Interviewer: How does a small helical protein grip a surface where greasy and aromatic side chains lie among lysines and arginine? The target is ribonuclease HII from Eubacteriales, possibly just one domain of it.

Target sequence: MIKLSIFHMNAFLRAADSCTDAVYLVCRDGTKKNINKQYDIQQDLRKQHKENKNYLRLTLDTPNYDDYLKLVYFFISNC

Starting minibinder: SREEEIDKLVEKLGKAIDKFLDIIIKSIEEEEDEDLTKEDKKDLLKKARDFRSGGREEFLSSLRKFLA

Predicted complex (target, then binder):
């Protein structure tokens, strides 16, 4: 699991779409939703991000080791 | 040692995060997002600065455990 503070939602979603396997968004109730290329869920995330004034803190679960590193790289490379 | 190499990598990643946060803070201050009010900008700046003081350490700790 990885917790990210998202200031640039579109850049984050592009990184998630570059992942090989599922990228799970962990919801408050503990359920997981894949967001990789799931454009309806991604639209909801963009709306939430805008409504929250260009900020969201997301908890993510990436079973694939290389995909975990892709999200780490996105986070440290200026989105 | 492996532990020393992980420590060096985590330190480099922490510095990269700090540079990213400086860029984000500067962008907010320089009106990059005209949809935000002055109060919205203050709130967003607070979130970026709070991440530097707390969330950054949590992220790096999680990353260290992942790499170990």
């Amino acid at each position: 699991m990885i917790k990210l503070s998202i200031f640039h939602m579109n850049a984050f979603l592009r990184a998630a779409d570059s992942c090989t396997d599922a990228v799970y968004l962990v919801c408050r109730d503990g359920t997981k939703k894949n967001i990789n290329k799931q454009y309806d869920i991604q639209q909801d995330l963009r709306k939430q991000h805008k409504e929250n004034k260009n900020y969201l803190r997301l908890t993510l679960d990436t079973p694939n080791y290389d995909d975990y590193l892709k999200l780490v790289y996105f986070f440290i490379s200026n989105c | 040692s492996r532990e020393e190499e992980i420590d060096k990598l985590v330190e480099k990643l922490g510095k990269a995060i700090d540079k990213f946060l400086d860029i984000i803070i500067k962008s907010i201050e320089e009106e990059e997002d005209e949809d935000l009010t002055k109060e919205d900008k203050k709130d967003l700046l607070k979130k970026a600065r709070d991440f530097r003081s707390g969330g950054r350490e949590e992220f790096l700790s999680s990353l260290r455990k992942f790499l170990a």

Designer: The binder's three helices cover hydrophobic target residues, including F7, V72, F75 and I76, while its first loop meets the target's K50 and K53. Every structure here is computed, and every effect rests on a prediction model's assessment of the interface, with nothing measured. Each design is compared with the parent, the best so far.

Interviewer: What do F20R and S27E do together in helix 1?

Designer: Binder F20 rests against target C79, while S27 has no steady partner. Predicted binding is greatly improved, and this becomes the parent. R20 lies along target I76, S77 and N78, hydrogen bonding to the S77 backbone, and E27 hydrogen bonds to target H8. Either new bond may help, but their contributions can't be separated.

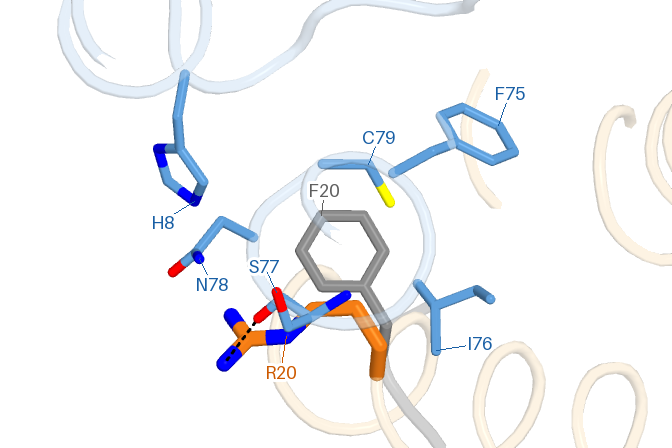
F20R is shown near target I76, S77, N78 and C79, with the old side chain gray, the new one orange and target residues blue. Throughout, dashed lines are the polar contacts of just the one model drawn; the text counts only contacts that most of the models share.

Interviewer: And A48E, in helix 2?

Designer: The alanine sits against target F7. The mutant is far inferior by the score, with no reliable placement on the target. Glutamate is probably too large and too charged for a spot against that ring.

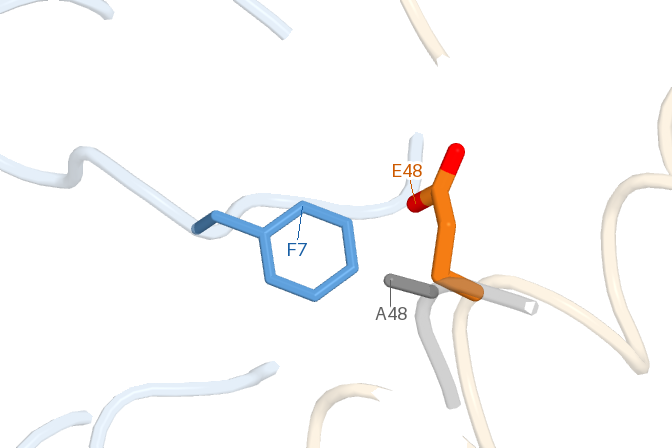
A48E is shown beside target F7.

Interviewer: Suppose R20K, E27V, D40F and F51L come together?

Designer: R20 and E27 make those hydrogen bonds to target S77 and H8; in helix 2, D40 touches target K53 and F51 touches target F75. The calculation strongly disfavors the set. The binding arrangement becomes uncertain. Losing polar contacts may matter, but no single mutation can be blamed.

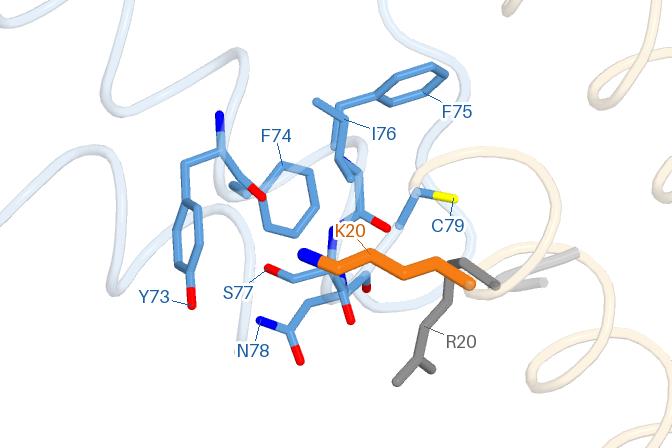
R20K is overlaid on the parent's pose near target I76, S77 and N78.

Interviewer: What about L9F?

Designer: L9, in helix 1, has no lasting contact with the target. Predicted binding is essentially unchanged, so leucine stays. Phenylalanine finds no partner either, which presumably explains the indifference.

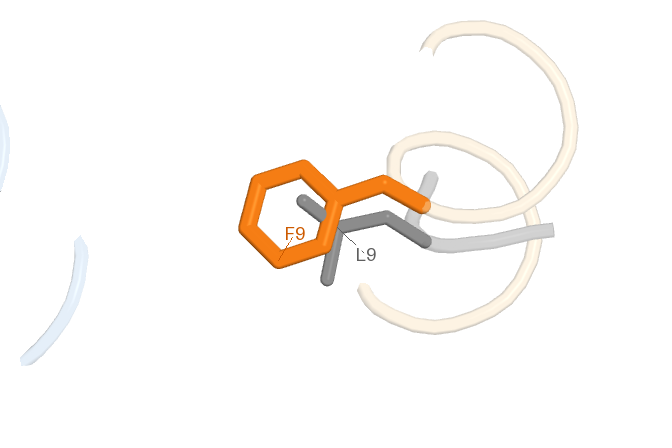
L9F is shown with no target residue close enough to draw.

Interviewer: How does D35M fare in the loop?

Designer: D35 lies against target K50 and forms a salt bridge with it. Computed binding goes down sharply. Methionine makes no steady contact, binder D33 loses its bonds to target K50 and N54, and R20 loses its backbone hydrogen bond. Gains elsewhere, including a bridge from D40 to target K53, don't compensate. The aspartate seems to anchor the loop.

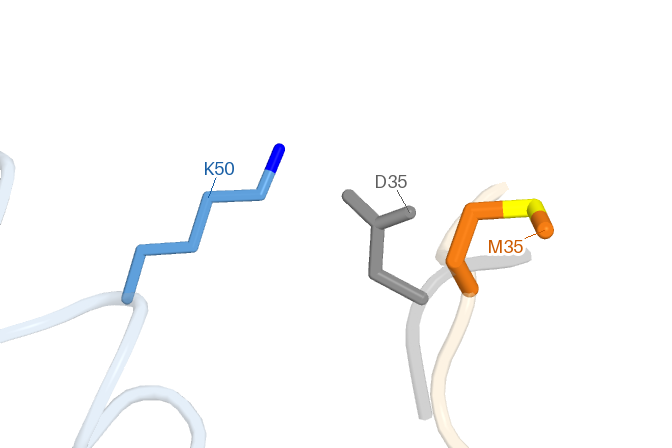
D35M is shown beside target K50.

Interviewer: Back in helix 1, what happens with I17S?

Designer: I17 nestles against target F75 and I76. The mutation is predicted to impair binding. Serine only grazes I76, suggesting that a small polar group covers this hydrophobic patch poorly.

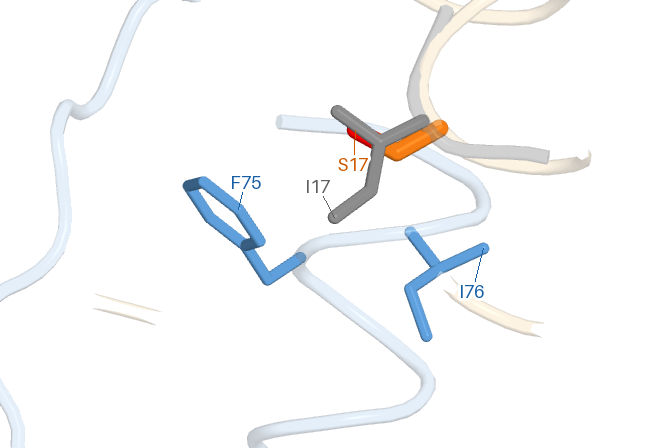
I17S is shown with target F75 and I76.

Interviewer: And next door, A16E?

Designer: A16 just brushes target I76. The design is about level by the score and isn't kept. Glutamate makes the same glancing contact, so its charge can probably stay in water at the interface's edge.

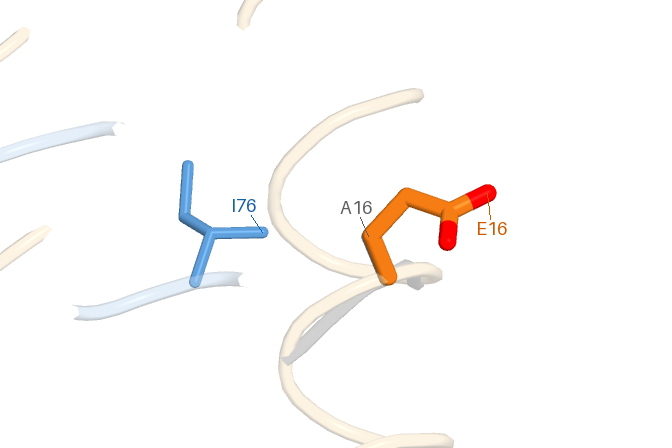
A16E is shown near target I76.

Interviewer: What does T37S do?

Designer: This loop threonine has no regular target partner. Predicted binding is about unchanged, and the parent stands. Serine has no partner either. Binder D40 gains a bridge to target K53 and F66 reaches target L69, without evident benefit.

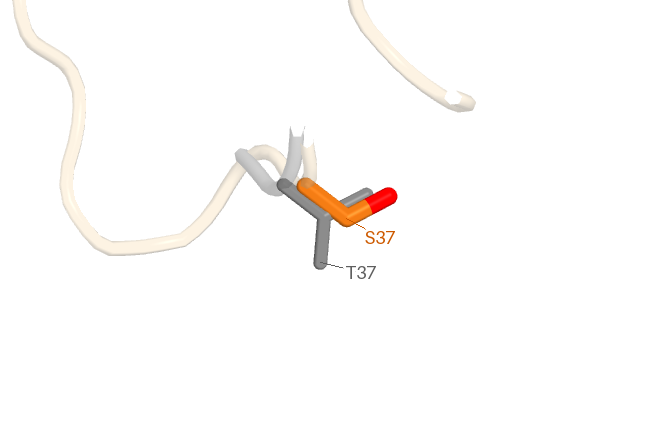
T37S is shown with no target residue in drawing range.

Interviewer: How about K47W, in helix 2?

Designer: K47 lies against target Y55. Tryptophan is strongly disfavored by the calculation, and no dependable complex emerges. A bulky, rigid ring may not fit where a flexible chain does.

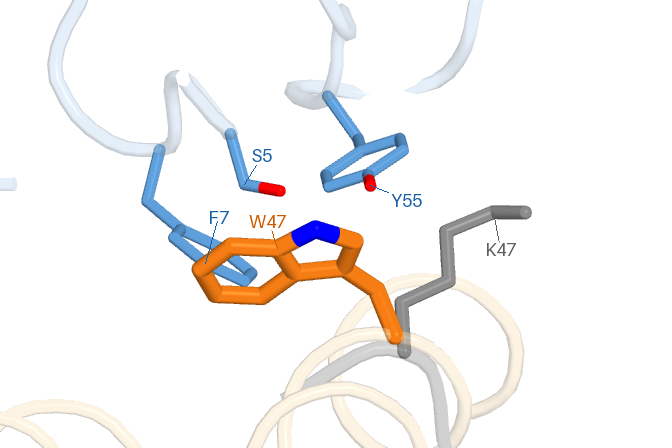
K47W is overlaid on the parent's pose beside target S5, F7 and Y55.

Interviewer: And L36D?

Designer: Loop residue L36 leans on target K53 and N54. Predicted binding is greatly reduced, and the binder's placement becomes uncertain. An acid near a lysine sounds attractive, but lysine also has a long hydrocarbon stem, which leucine probably covers better than a short, charged aspartate can.

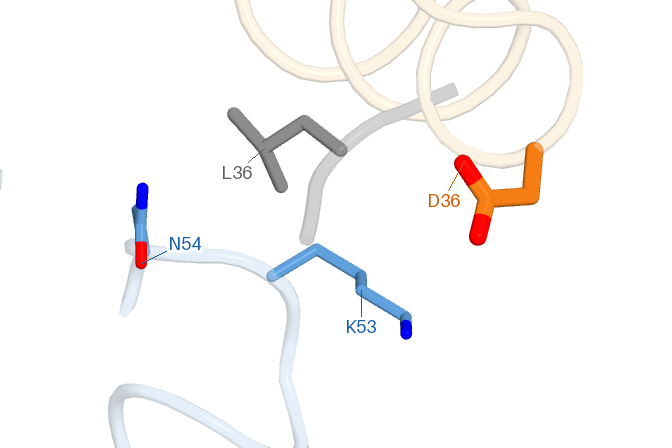
L36D is overlaid on the parent's pose near target K53 and N54.

Interviewer: What comes of combining A48E with F59L, S62D and L63G?

Designer: A48 touches target F7. In helix 3, F59 fits among target I2, L4, V72 and F75, S62 skims target Y68, and L63 meets target V72. Computed binding goes down steeply, leaving no trustworthy arrangement to inspect. A48E does that alone, so this says little about the other mutations.

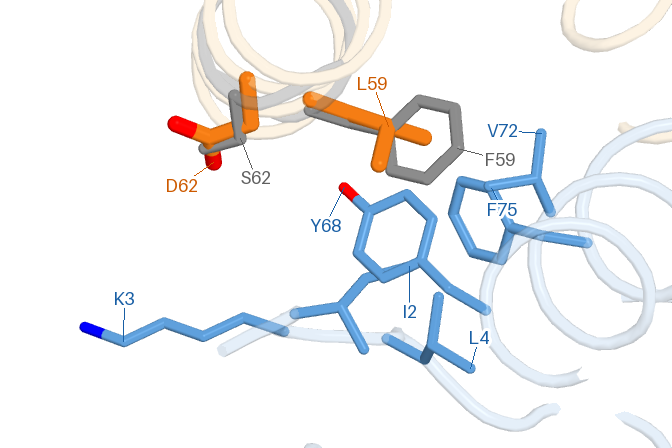
F59L and S62D are overlaid on the parent's pose near target I2, L4, Y68, V72 and F75.

Interviewer: What happens with I17L?

Designer: The parent's isoleucine contacts target F75 and I76. Leucine is superior by the score and is carried forward. It touches the same pair, while binder F59 gains target I76 and F66 gains target L69, although D33 loses its bridge to target K50. Taken with the serine result, this suggests that the site needs hydrophobic bulk and that leucine's branching fits better.

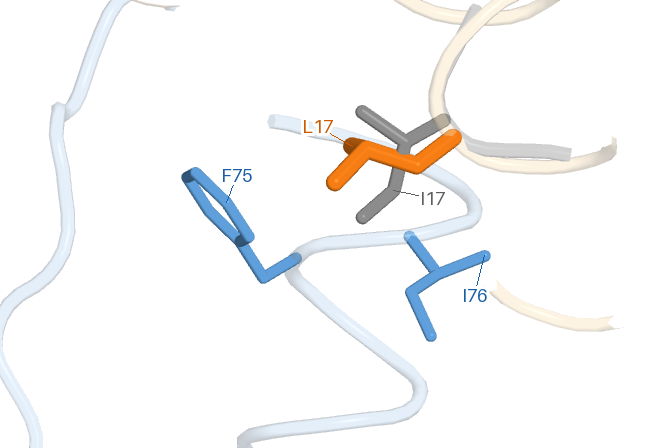
I17L is shown against target F75 and I76.

Interviewer: How do L13A, A16K, I24T and K47E fare together?

Designer: L13 contacts target I76, which A16 only brushes. I24 touches target F7 and C79, and K47 rests on target Y55. The combination is predicted to improve binding and becomes the parent.

A13 now barely reaches I76, while K16 lies along target I76 and S77. T24 keeps F7 and hydrogen bonds to the C79 backbone. E47 stays against Y55, adding a hydrogen bond to it and a salt bridge to target R57. Elsewhere, binder L21 meets C79 and D33 regains its bridge, though R20 loses its backbone bond. Better polar pairing may explain the gain, but no mutation is isolated.

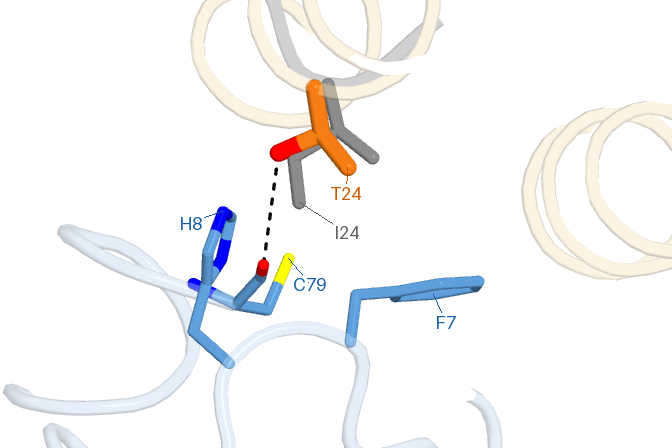
I24T is shown with target F7, H8 and C79.

Interviewer: What about E34P in the loop?

Designer: E34 makes no persistent target contact. Computed binding holds roughly steady, so glutamate stays. Proline doesn't engage the target either, and the loop apparently tolerates its stiffness.

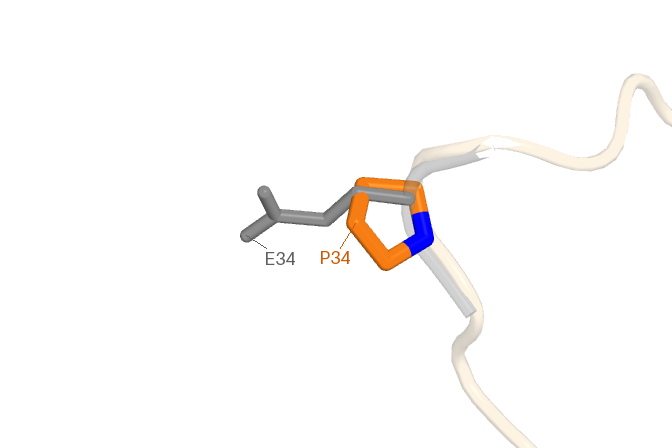
E34P is shown with no target residue near enough to include.

Interviewer: And L21F, L36F, E47R and L67P as a group?

Designer: L21 touches target C79, L36 touches target K53, and E47 bonds to target Y55 and R57. L67, in helix 3, grazes target Y65 and L69. This design is far inferior by the score. Both phenylalanines add contacts, and P67 still grazes Y65. R47 stays against Y55 but lacks glutamate's bonds, and binder T24, D33 and D35 each lose a polar interaction, though D40 and E58 gain bridges. Repulsion from R57 or a proline-disrupted helix could contribute, but the causes are entangled.

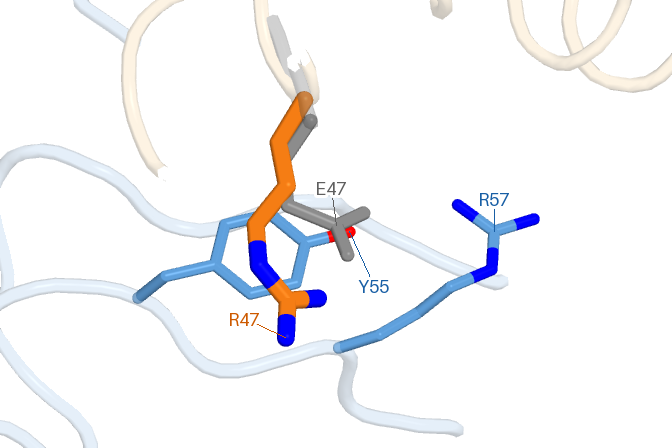
E47R is shown beside target Y55 and R57.

Interviewer: What does F51L do by itself?

Designer: F51 contacts target S5 and F75. Predicted binding is improved, and the mutation is kept. Leucine retains only F75. Binder E47 gains target F7, E58 replaces it in bridging to target R57, and T24 loses its backbone bond. A smaller side chain may let the helices settle, though the contacts don't clearly explain the gain. The disfavored group that included F51L, on an earlier parent, is thus a poor guide to its effect here.

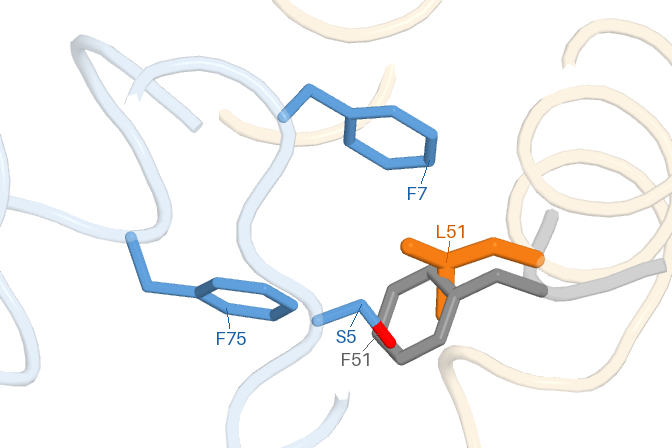
F51L is shown with target S5, F7 and F75.

Interviewer: Which design comes out best overall?

Designer: That one, which is far superior to the start by the score and has a confidently predicted interface. It carries L13A, A16K, I17L, F20R, I24T, S27E, K47E and F51L.

Final sequence: SREEEIDKLVEKAGKKLDKRLDITIKEIEEEEDEDLTKEDKKDLLKEARDLRSGGREEFLSSLRKFLA

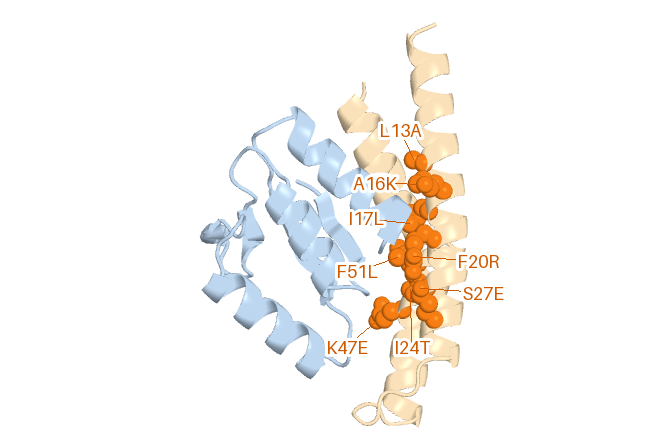
The whole final complex is shown with the target pale blue, the binder pale orange and side chains that differ from the start as orange spheres.

Interviewer: So what does this target want from a binder?

Designer: The predictions favor a closely fitted hydrophobic center: binder leucines at 17 and 51 against target F75, and a small alanine at 48 against target F7. Binder L44, F59, L63 and F66 extend that surface, though none is tested alone.

Around it, they favor D35 paired with target K50 and L36 against target K53. R20 near the target's C-terminal end, E27 at target H8, and E47 at target Y55 belong to favored combinations, as do K16 and T24. The calculation argues against acids at binder positions 36 and 48, serine at 17, tryptophan at 47, and trading the charge at 35 for methionine.